The target is a HEPN AbiU2-like domain-containing protein from Flavobacteriaceae.

Target sequence: MYTSKDILFHIKHYENELTESYQLLGFLESGAVKGNTSVAQSSIEEVIKHIKFICFFTSCFLDIASSLRGLVDCDTHWERKFYLKNGFVVIYESVKTFGKHQKEIHSLIKSDFPQLEHRYKVITQNLRKLKKEHKYDKIIATFRNKAGAHYDENFEAYFENLKLIDKPISVKTLSDFANFLMSLIVFWSDLIDIFNNKTEKDMRAAKEKISGNDVTVITADLTNSESNENC

Starting nanobody, numbered sequentially along the chain: DVQLQESGGGSVQAGGSLTLSCTASGLSTRRYPLGWYRQAPGKERELIATIYDRGDTYYKDSVQGRFIITRDNTGDNTKSTVTLQMNRLKPEDTAVYYCNTVGIFSPSNTWGQGTRVTVSS

Folding the sequences together gives this model.
Amino acid sequence: MYTSKDILFHIKHYENELTESYQLLGFLESGAVKGNTSVAQSSIEEVIKHIKFICFFTSCFLDIASSLRGLVDCDTHWERKFYLKNGFVVIYESVKTFGKHQKEIHSLIKSDFPQLEHRYKVITQNLRKLKKEHKYDKIIATFRNKAGAHYDENFEAYFENLKLIDKPISVKTLSDFANFLMSLIVFWSDLIDIFNNKTEKDMRAAKEKISGNDVTVITADLTNSESNENC
Amino acid sequence: DVQLQESGGGSVQAGGSLTLSCTASGLSTRRYPLGWYRQAPGKERELIATIYDRGDTYYKDSVQGRFIITRDNTGDNTKSTVTLQMNRLKPEDTAVYYCNTVGIFSPSNTWGQGTRVTVSS
């Protein structure tokens, strides 16, 4: 069966992936490829939107995976409620954000990455099935909207809403949505690879210019910590 | 549809070696982590090794240092080949070995037939 260490391995992997995506975002937003590139500026602007999406959904995955690891490691009923609450809030926010942007994402893929359109449609079909299986509209959205995620002086109402998500199946709900988020990250990673392969020469030349110009601001590292520190 | 085919199992004396192979086809991308699982008689199936397409690996303590997972990162991403080199085999390594994708708490619902490994003392 899966352990806390199994989840930690995935967390570390995707922390590194997020760091790389965020560094690419900063590089493209700096304008370093402007001027001496064969890639149109409008194409770069569209890819920036995709990179922002992968950054957001990767952070959502990290939050759910962290909640799931906490559920494996926790010792008290209240810790269980805390991790379930945080995980379900992330499910709600990630699904709401994906739904809000679903048509824009489809349009961008159809325009610049048509070879990925079928995979995108399969992902949206899988989300619909997942929402039905876990009663997203009835349970997850209701929990978020009814102050279950908000602190309130009316403790009885808050506690009753926590009971809505403190069920034996709730760990499976979190894991299934975490796996859905993994499928989004994987999809966008392939998209970014296609872009990088098309522009490899231009991107390499722009990076060499930055290195020669003593640029120190593009070293953001989301995993940077003191030596020997663990959470 | 994902299809998984394991091979390379057999019988070996304790201290021996075996190499297992897995072909995973029907994957939309090679970026999903792949892993080896095993199911000993009377026990639940357990994840023992994981590999991402970039080469990140994780091993369960019981096989760390003895087993080596590798993945073919060249060629078509509609097929992936994953290999498990098993060294210094012990009788407790006797199991049916399976490959699959590795998710959070859940692999894919599709399994191959597995490949049997028997280690005699």
């Amino acid at each position: 069966m899966y352990t806390s260490k199994d989840i930690l391995f995935h967390i570390k992997h995707y922390e590194n992936e997020l760091t790389e995506s965020y560094q690419l975002l900063g590089f493209l937003e700096s304008g370093a490829v402007k001027g001496n590139t064969s890639v149109a500026q409008s194409s770069i602007e569209e890819v920036i939107k995709h990179i922002k999406f992968i950054c957001f959904f990767t952070s959502c995955f990290l939050d759910i995976a962290s909640s799931l690891r906490g559920l494996v490691d926790c010792d008290t009923h209240w810790e269980r409620k805390f991790y379930l609450k945080n995980g379900f809030v992330v499910i709600y926010e990630s699904v709401k954000t994906f739904g809000k942007h679903q048509k824009e994402i489809h349009s961008l893929i159809k325009s610049d990455f048509p070879q990925l359109e079928h995979r995108y449609k399969v992902i949206t079909q899988n989300l619909r099935k997942l929402k039905k299986e876990h009663k997203y509209d009835k349970i997850i959205a209701t929990f978020r909207n009814k102050a279950g995620a908000h602190y309130d002086e009316n403790f009885e109402a808050y506690f009753e809403n926590l009971k809505l998500i403190d069920k034996p199946i709730s760990v499976k709900t979190l894991s299934d949505f975490a796996n859905f988020l993994m499928s989004l990250i994987v999809f966008w990673s392939d998209l970014i690879d296609i872009f990088n392969n098309k522009t490899e020469k231009d991107m390499r030349a722009a990076k060499e210019k930055i290195s020669g110009n003593d640029v120190t601001v593009i070293t953001a590292d989301l995993t940077n910590s003191e030596s020997n520190e663990n959470c | 549809d994902v299809q998984l085919q394991e091979s390379g199992g057999g019988s070996v004396q304790a201290g021996g070696s075996l190499t297992l192979s897995c072909t995973a086809s029907g994957l939309s991308t090679r970026r999903y982590p792949l892993g080896w699982y095993r199911q000993a008689p009377g026990k639940e199936r357990e994840l023992i090794a994981t590999i991402y397409d970039r080469g990140d690996t994780y091993y369960k303590d019981s096989v760390q240092g003895r087993f080596i997972i590798t993945r073919d990162n060249t060629g078509d991403n509609t097929k992936s080949t994953v290999t498990l080199q098993m060294n210094r085999l012990k009788p407790e390594d006797t199991a049916v070995y399976y490959c699959n994708t590795v998710g959070i708490f859940s692999p894919s619902n599709t399994w191959g037939q597995g490949t049997r490994v028997t280690v005699s003392s």

All structures and binding effects described here were predicted by computer, not measured in a lab.

## Mutant 1: positions 31, 52 and 58

The first mutant changed the nanobody's Arg31 to Gln, Tyr52 to Thr and Tyr58 to His. Arg31 had formed salt bridges with target Asp190 and Asp193, while the tyrosines lay along the target helix spanning Lys5 to Tyr14. It ranked far worse than the start, with no reliable binding pose. Weakening both patches at once may have been too much.

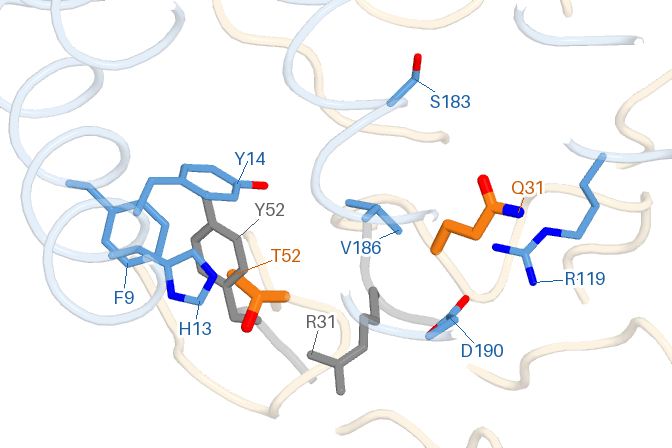
Arg31 to Gln and Tyr52 to Thr near target Phe9, His13 and Asp190, with old side chains gray, new ones orange and target residues blue. Each close-up shows one of several predicted models, with close polar atoms joined by dashes; the description keeps to bonds found in a majority of the models.

## Mutant 2: CDR1 and CDR3

Next came Ser28 to Gln, Arg31 to Asp, Val102 to Tyr and Ile104 to Gln. Ser28 had touched target Arg119, and Ile104 had nestled against target His10, Phe61, Ser175 and Ala178. Binding was predicted to diminish sharply. The nanobody shifted, pairing Asp31 with target Arg119, and Gln104 kept only target His10. A polar amide probably suited that largely hydrophobic pocket poorly.

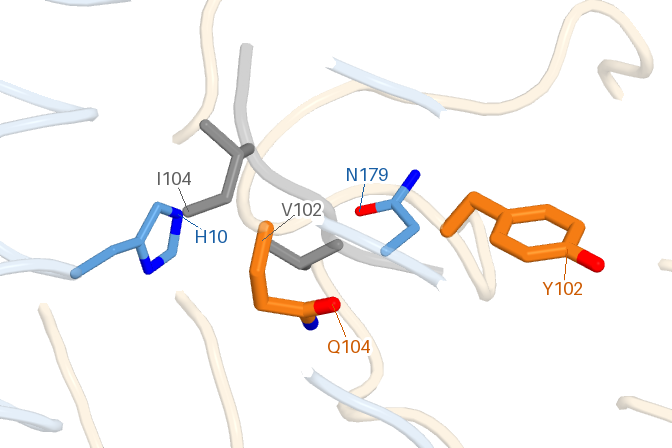
Ile104 to Gln and Val102 to Tyr by target His10 and Asn179, with the old binder overlaid on the new pose.

## Mutant 3: CDR2 and CDR3

This mutant combined Tyr52 to Ser, Tyr58 to Met, Ile104 to Arg and Ser106 to Tyr. Both tyrosines had rested on target Phe9; Ser106 had only grazed the target. The complex was predicted to be greatly destabilized, and no convincing pose emerged. Burying a charge at 104 is one plausible cause.

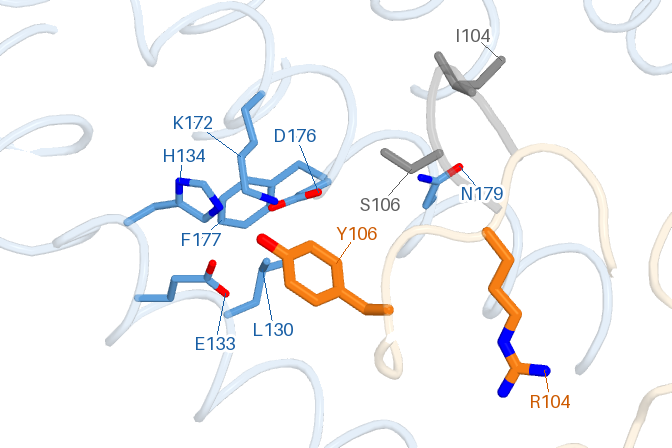
Ile104 to Arg and Ser106 to Tyr, overlaid on the earlier pose near target Asp176, Phe177 and Asn179.

## Mutant 4: positions 31, 33, 56 and 102

Here the mutations were Arg31 to Glu, Pro33 to Leu, Asp56 to Gln and Val102 to Ile. Pro33 had touched target Met182, and Asp56 had hydrogen-bonded to target His13. The result ranked far worse. Those contacts survived, but the pose moved and Glu31 paired with target Arg119. As with Asp31, the target's Asp190 and Asp193 may have repelled the acid.

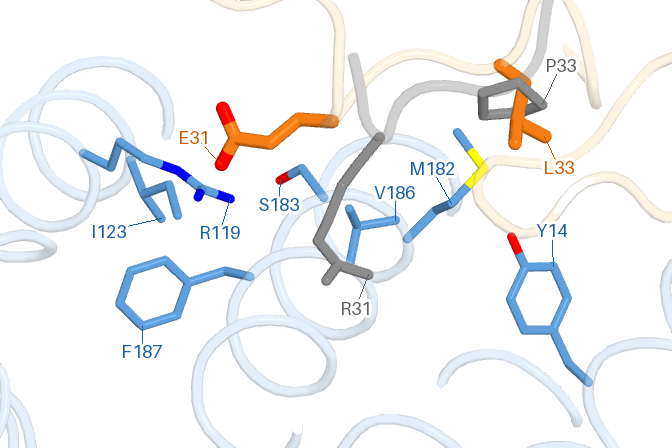
Arg31 to Glu and Pro33 to Leu near target Arg119 and Met182, with the old binder overlaid on the new pose.

## Mutant 5: the CDR2 face

Tyr52 went to Ala, Arg54 to Lys and Tyr58 to Ser. Tyr52 had hydrogen-bonded to target His10, and Arg54 had paired with target Glu17 and Glu20. Predicted binding diminished. Lys54 preserved the salt bridges, so the likelier cost lay in the smaller side chains: Ala52 lost target His10 and Tyr14, and Ser58 lost target Lys5 and Asp6.

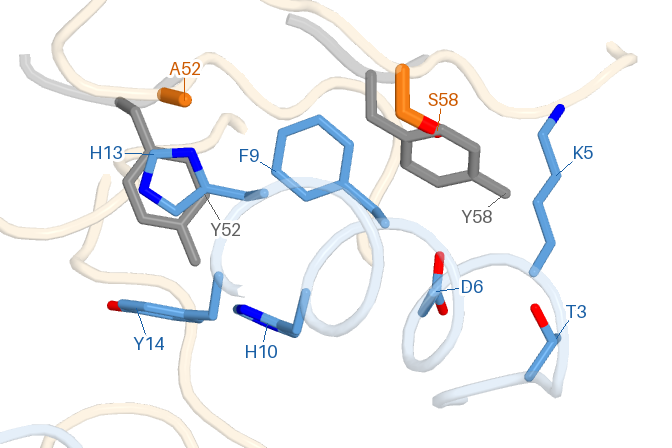
Tyr52 to Ala and Tyr58 to Ser beside target Asp6, Phe9 and His10.

## Mutant 6: positions 32, 52 and 107

This mutant carried Tyr32 to Arg, Tyr52 to His and Pro107 to Val. Tyr32 had leaned on target Ser183 and Val186, while Pro107 skimmed target Tyr2. It ranked worse. Arg32 kept only target Val186, and Val107 made no lasting contact. His52 still hydrogen-bonded to target His10, so that bond alone was evidently no guarantee.

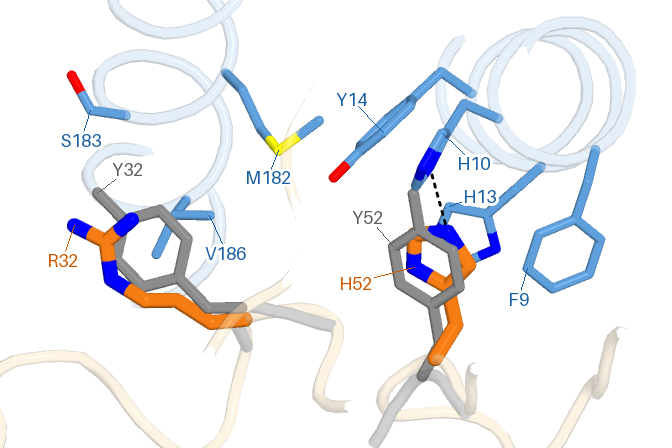
Tyr52 to His and Tyr32 to Arg near target His10, His13 and Val186.

## Mutant 7: positions 28, 31, 104 and 107

Ser28 became Gly, Arg31 became Asn, Ile104 became Phe and Pro107 became Arg. Arg31 had faced the target's aspartates, and Ile104 had sat by target Phe61. Together, the mutations were predicted to boost binding, and all were carried forward in what became the current lead.

Phe104 reached further, adding target Ile7, Ala65 and Leu68 while keeping the backbone hydrogen bond to target Asn179. Asn31 hydrogen-bonded to target Asp193, and Gly28 and Arg107 made little or no contact. A better-filled pocket is an appealing explanation, though no mutation was tested alone.

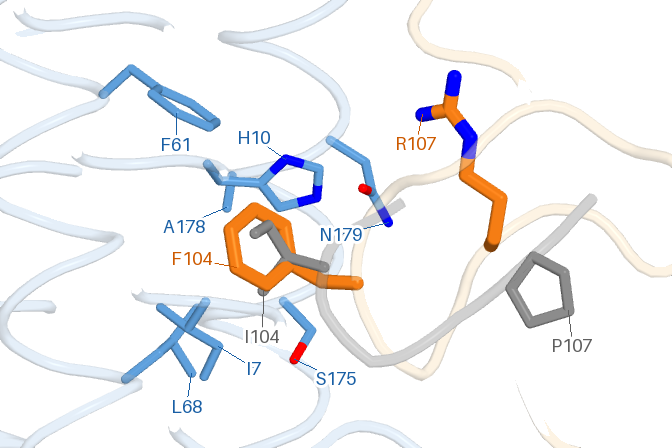
Ile104 to Phe and Pro107 to Arg, with target Ile7, Phe61, Leu68 and Asn179.

## Mutant 8: revisiting 31, 52 and 58

The current lead received Asn31 to Leu, Tyr52 to Arg and Tyr58 to Phe. These residues had hydrogen-bonded to target Asp193, His10 and Asp6, respectively. The mutant ranked far worse and found no dependable pose. Leu and Phe side chains cannot make such bonds, and Arg may have been a poor substitute for a flat ring.

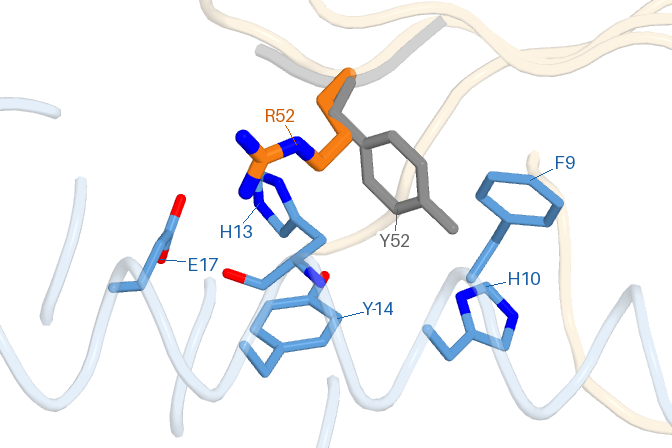
Tyr52 to Arg, overlaid on the earlier pose beside target Phe9, His10 and His13.

## Mutant 9: positions 53, 56, 58 and 104

The next set was Asp53 to Glu, Asp56 to Asn, Tyr58 to Arg and Phe104 to Asp. Asp53 had sat near the like-charged target Glu17, and Phe104 had filled the pocket. Severe destabilization was predicted, with no trustworthy pose. Putting a carboxylate among hydrophobic side chains was probably costly.

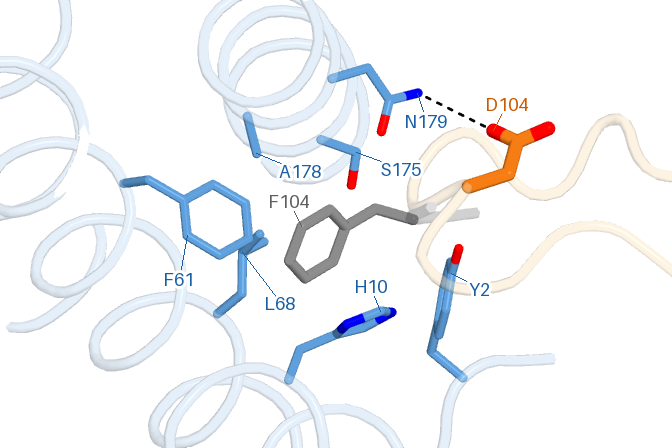
Phe104 to Asp among target His10, Phe61 and Leu68.

## Mutant 10: position 31 and CDR2

Asn31 to Lys accompanied Tyr52 to Leu, Asp53 to Thr and Arg54 to His. Tyr52 had bonded to both the backbone and side chain of target His10, and Arg54 had paired with target Glu20. Predicted binding fell steeply, leaving the pose uncertain. Losing the hydroxyl at 52 and the dependable charge at 54 could both have mattered.

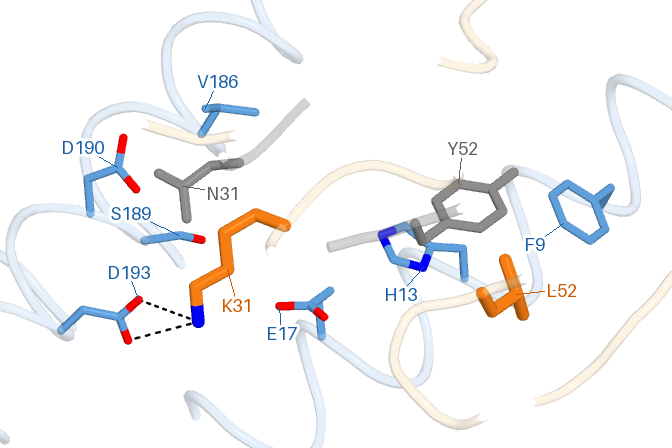
Asn31 to Lys and Tyr52 to Leu near target Phe9, His13, Asp190 and Asp193.

## Mutant 11: positions 53, 58 and 105

This mutant changed Asp53 to Pro, Tyr58 to Asn and Phe105 to Gly. Asp53 had been close to target Glu17, Tyr58 had hydrogen-bonded to target Asp6, and Phe105 had touched target Tyr2 and Val171. The combination was predicted to stabilize the complex and became the current lead.

Pro53 settled against target His13, and Asn58 kept the bond to target Asp6 while touching target Lys5 and Phe9. Relief of charge repulsion at 53 may have helped. Gly105 gave up nearly all contact, suggesting that ring was dispensable here.

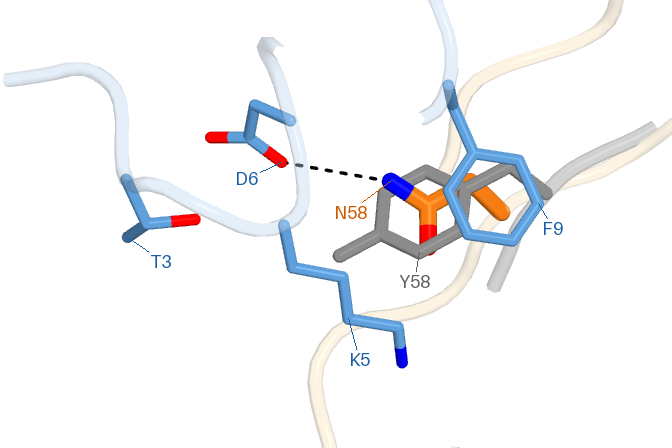
Tyr58 to Asn beside target Lys5, Asp6 and Phe9.

## Mutant 12: positions 53, 54, 58 and 104

Pro53 went to Leu, Arg54 to His, Asn58 to Gln and Phe104 to Trp. Arg54 had bridged target Glu17 and Glu20, and Phe104 had been surrounded by the pocket. This ranked far below the current lead, without a credible pose. Trp may have been too bulky, though losing the positive charge at 54 could also explain it.

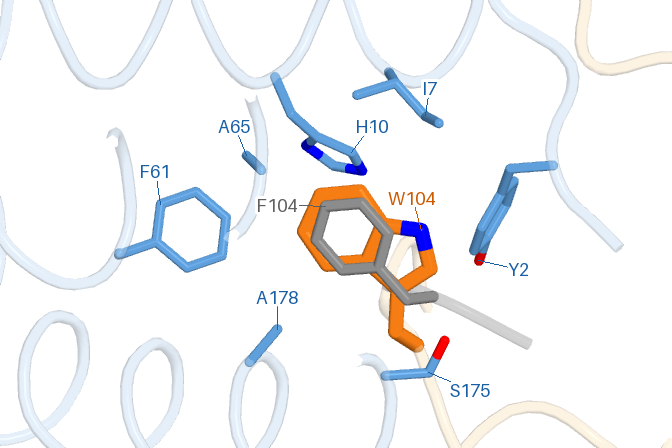
Phe104 to Trp among target Ile7, Phe61 and Ala65.

## Mutant 13: positions 52, 54 and 104

Tyr52 to Trp, Arg54 to Leu and Phe104 to Tyr altered the residues facing target His10, the target's glutamates and the pocket, respectively. Binding was predicted to diminish greatly, and no pose was well supported. Leu cannot form salt bridges, and both larger aromatics may have crowded their sites.

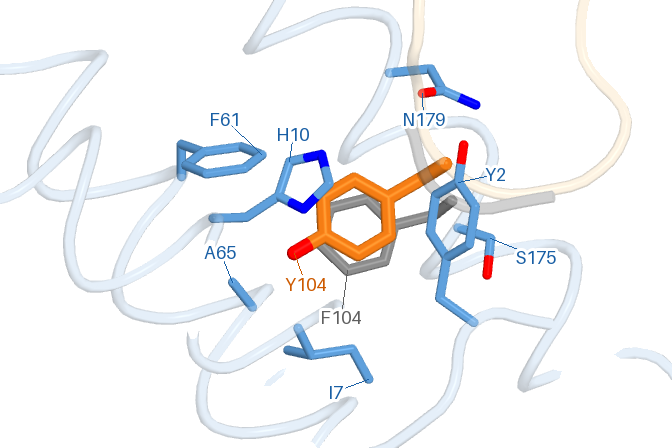
Phe104 to Tyr among target Ile7, Phe61 and Asn179.

## Mutant 14: positions 52, 57, 58 and 105

These mutations were Tyr52 to Phe, Thr57 to Val, Asn58 to Ser and Gly105 to Glu. Tyr52 and Asn58 had hydrogen-bonded to target His10 and Asp6; the others had barely made contact. The mutant ranked far worse. Phe52 retained its packing and Ser58 still touched target Phe9, but their hydrogen bonds vanished, suggesting that those polar links mattered.

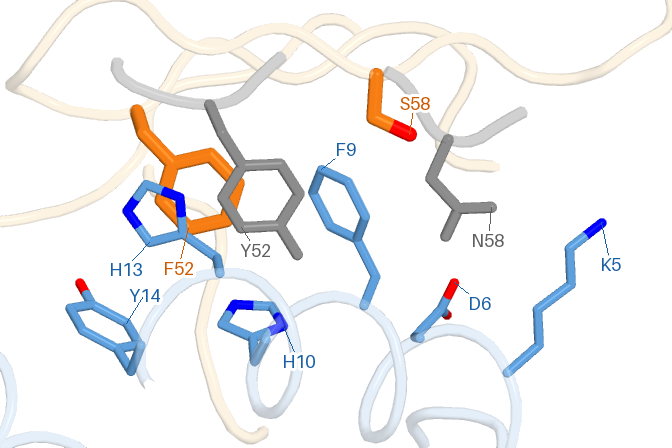
Tyr52 to Phe and Asn58 to Ser beside target Asp6, Phe9 and His10.

## Mutant 15: CDR1 and position 59

Leu27 became Trp, Gly28 became Asp, Tyr32 became Ile and Tyr59 became Asp. Leu27 had touched target Arg119, Tyr32 had covered target Met182 and Val186, and Tyr59's backbone had bonded to target Lys5. The complex was predicted to be strongly destabilized. The pose slid, Ile32 and Asp59 largely disengaged, and Asn31 lost its bonds to the target's aspartates. The reshaped CDR1 probably no longer fitted.

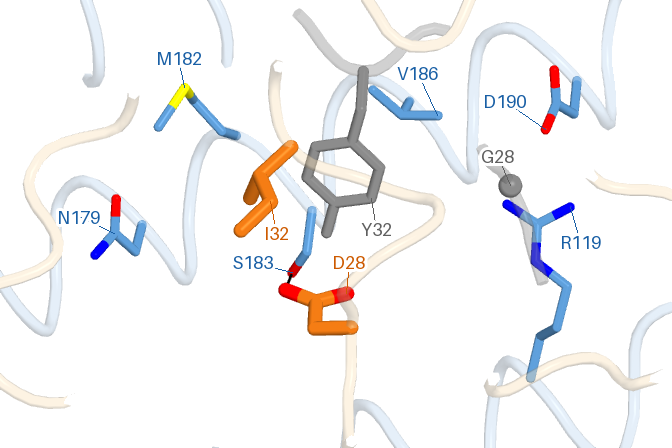
Tyr32 to Ile and Gly28 to Asp near target Met182, Val186 and Asp190.

## Mutant 16: positions 57, 58 and 103

This mutant brought Thr57 to Asp, Asn58 to Arg and Gly103 to Trp. Asn58 had bonded to target Asp6, and Gly103's backbone to target His10. It ranked worse, even though Arg58 formed a salt bridge with target Asp6. Trp103 lay against target Asn179, and both its backbone bond and Tyr52's bond to the backbone of target His10 were lost. Bulk at 103 may have disturbed that network.

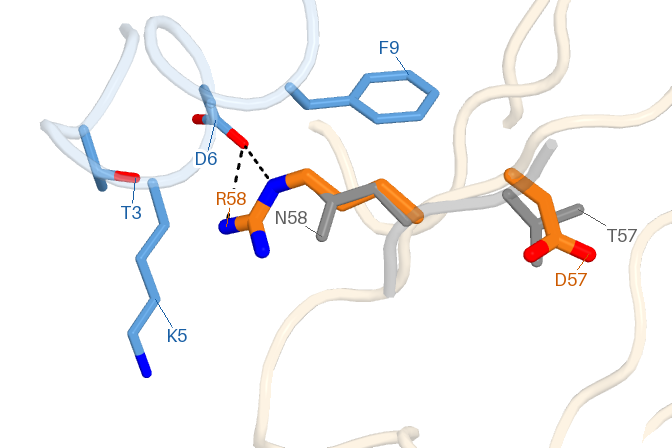
Asn58 to Arg and Thr57 to Asp beside target Lys5, Asp6 and Phe9.

## What the predictions favor

The best design was mutant 11, which included mutant 7's changes and ranked far better than the start, with a confidently predicted interface.

Final sequence: DVQLQESGGGSVQAGGSLTLSCTASGLGTRNYPLGWYRQAPGKERELIATIYPRGDTNYKDSVQGRFIITRDNTGDNTKSTVTLQMNRLKPEDTAVYYCNTVGFGSRSNTWGQGTRVTVSS

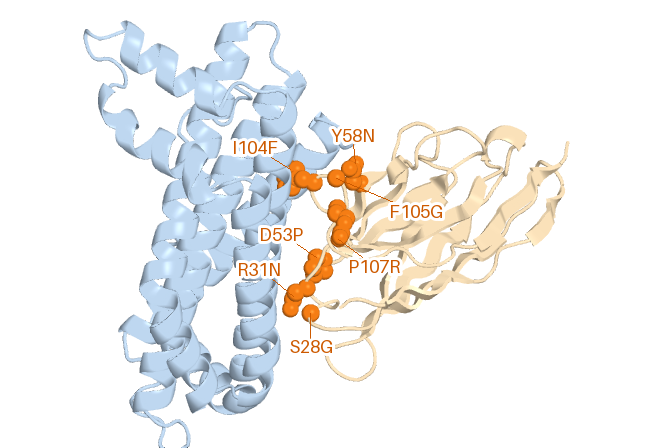
The final complex, with the target pale blue, the binder pale orange and side chains that differ from the start as orange spheres.

Because mutations always came in groups, individual preferences remain inferences. The predictions favor Phe104 in the pocket lined by target Ile7, Phe61, Ala65 and Leu68, with a small Gly103 beside it. Along the target's first helix, they favor Tyr52 for both packing and hydrogen bonding at target His10, an uncharged Pro53, a positive residue at 54 for target Glu17 and Glu20, and Asn58 bonding to target Asp6. In CDR1, they favor a hydrogen-bond donor such as Asn31 facing target Asp190 and Asp193, and Tyr32 over target Met182 and Val186.

They disfavor acids at 31, polar, charged or oversized residues at 104, and losing the charge at 54. Every mutant that replaced Tyr52 ranked worse.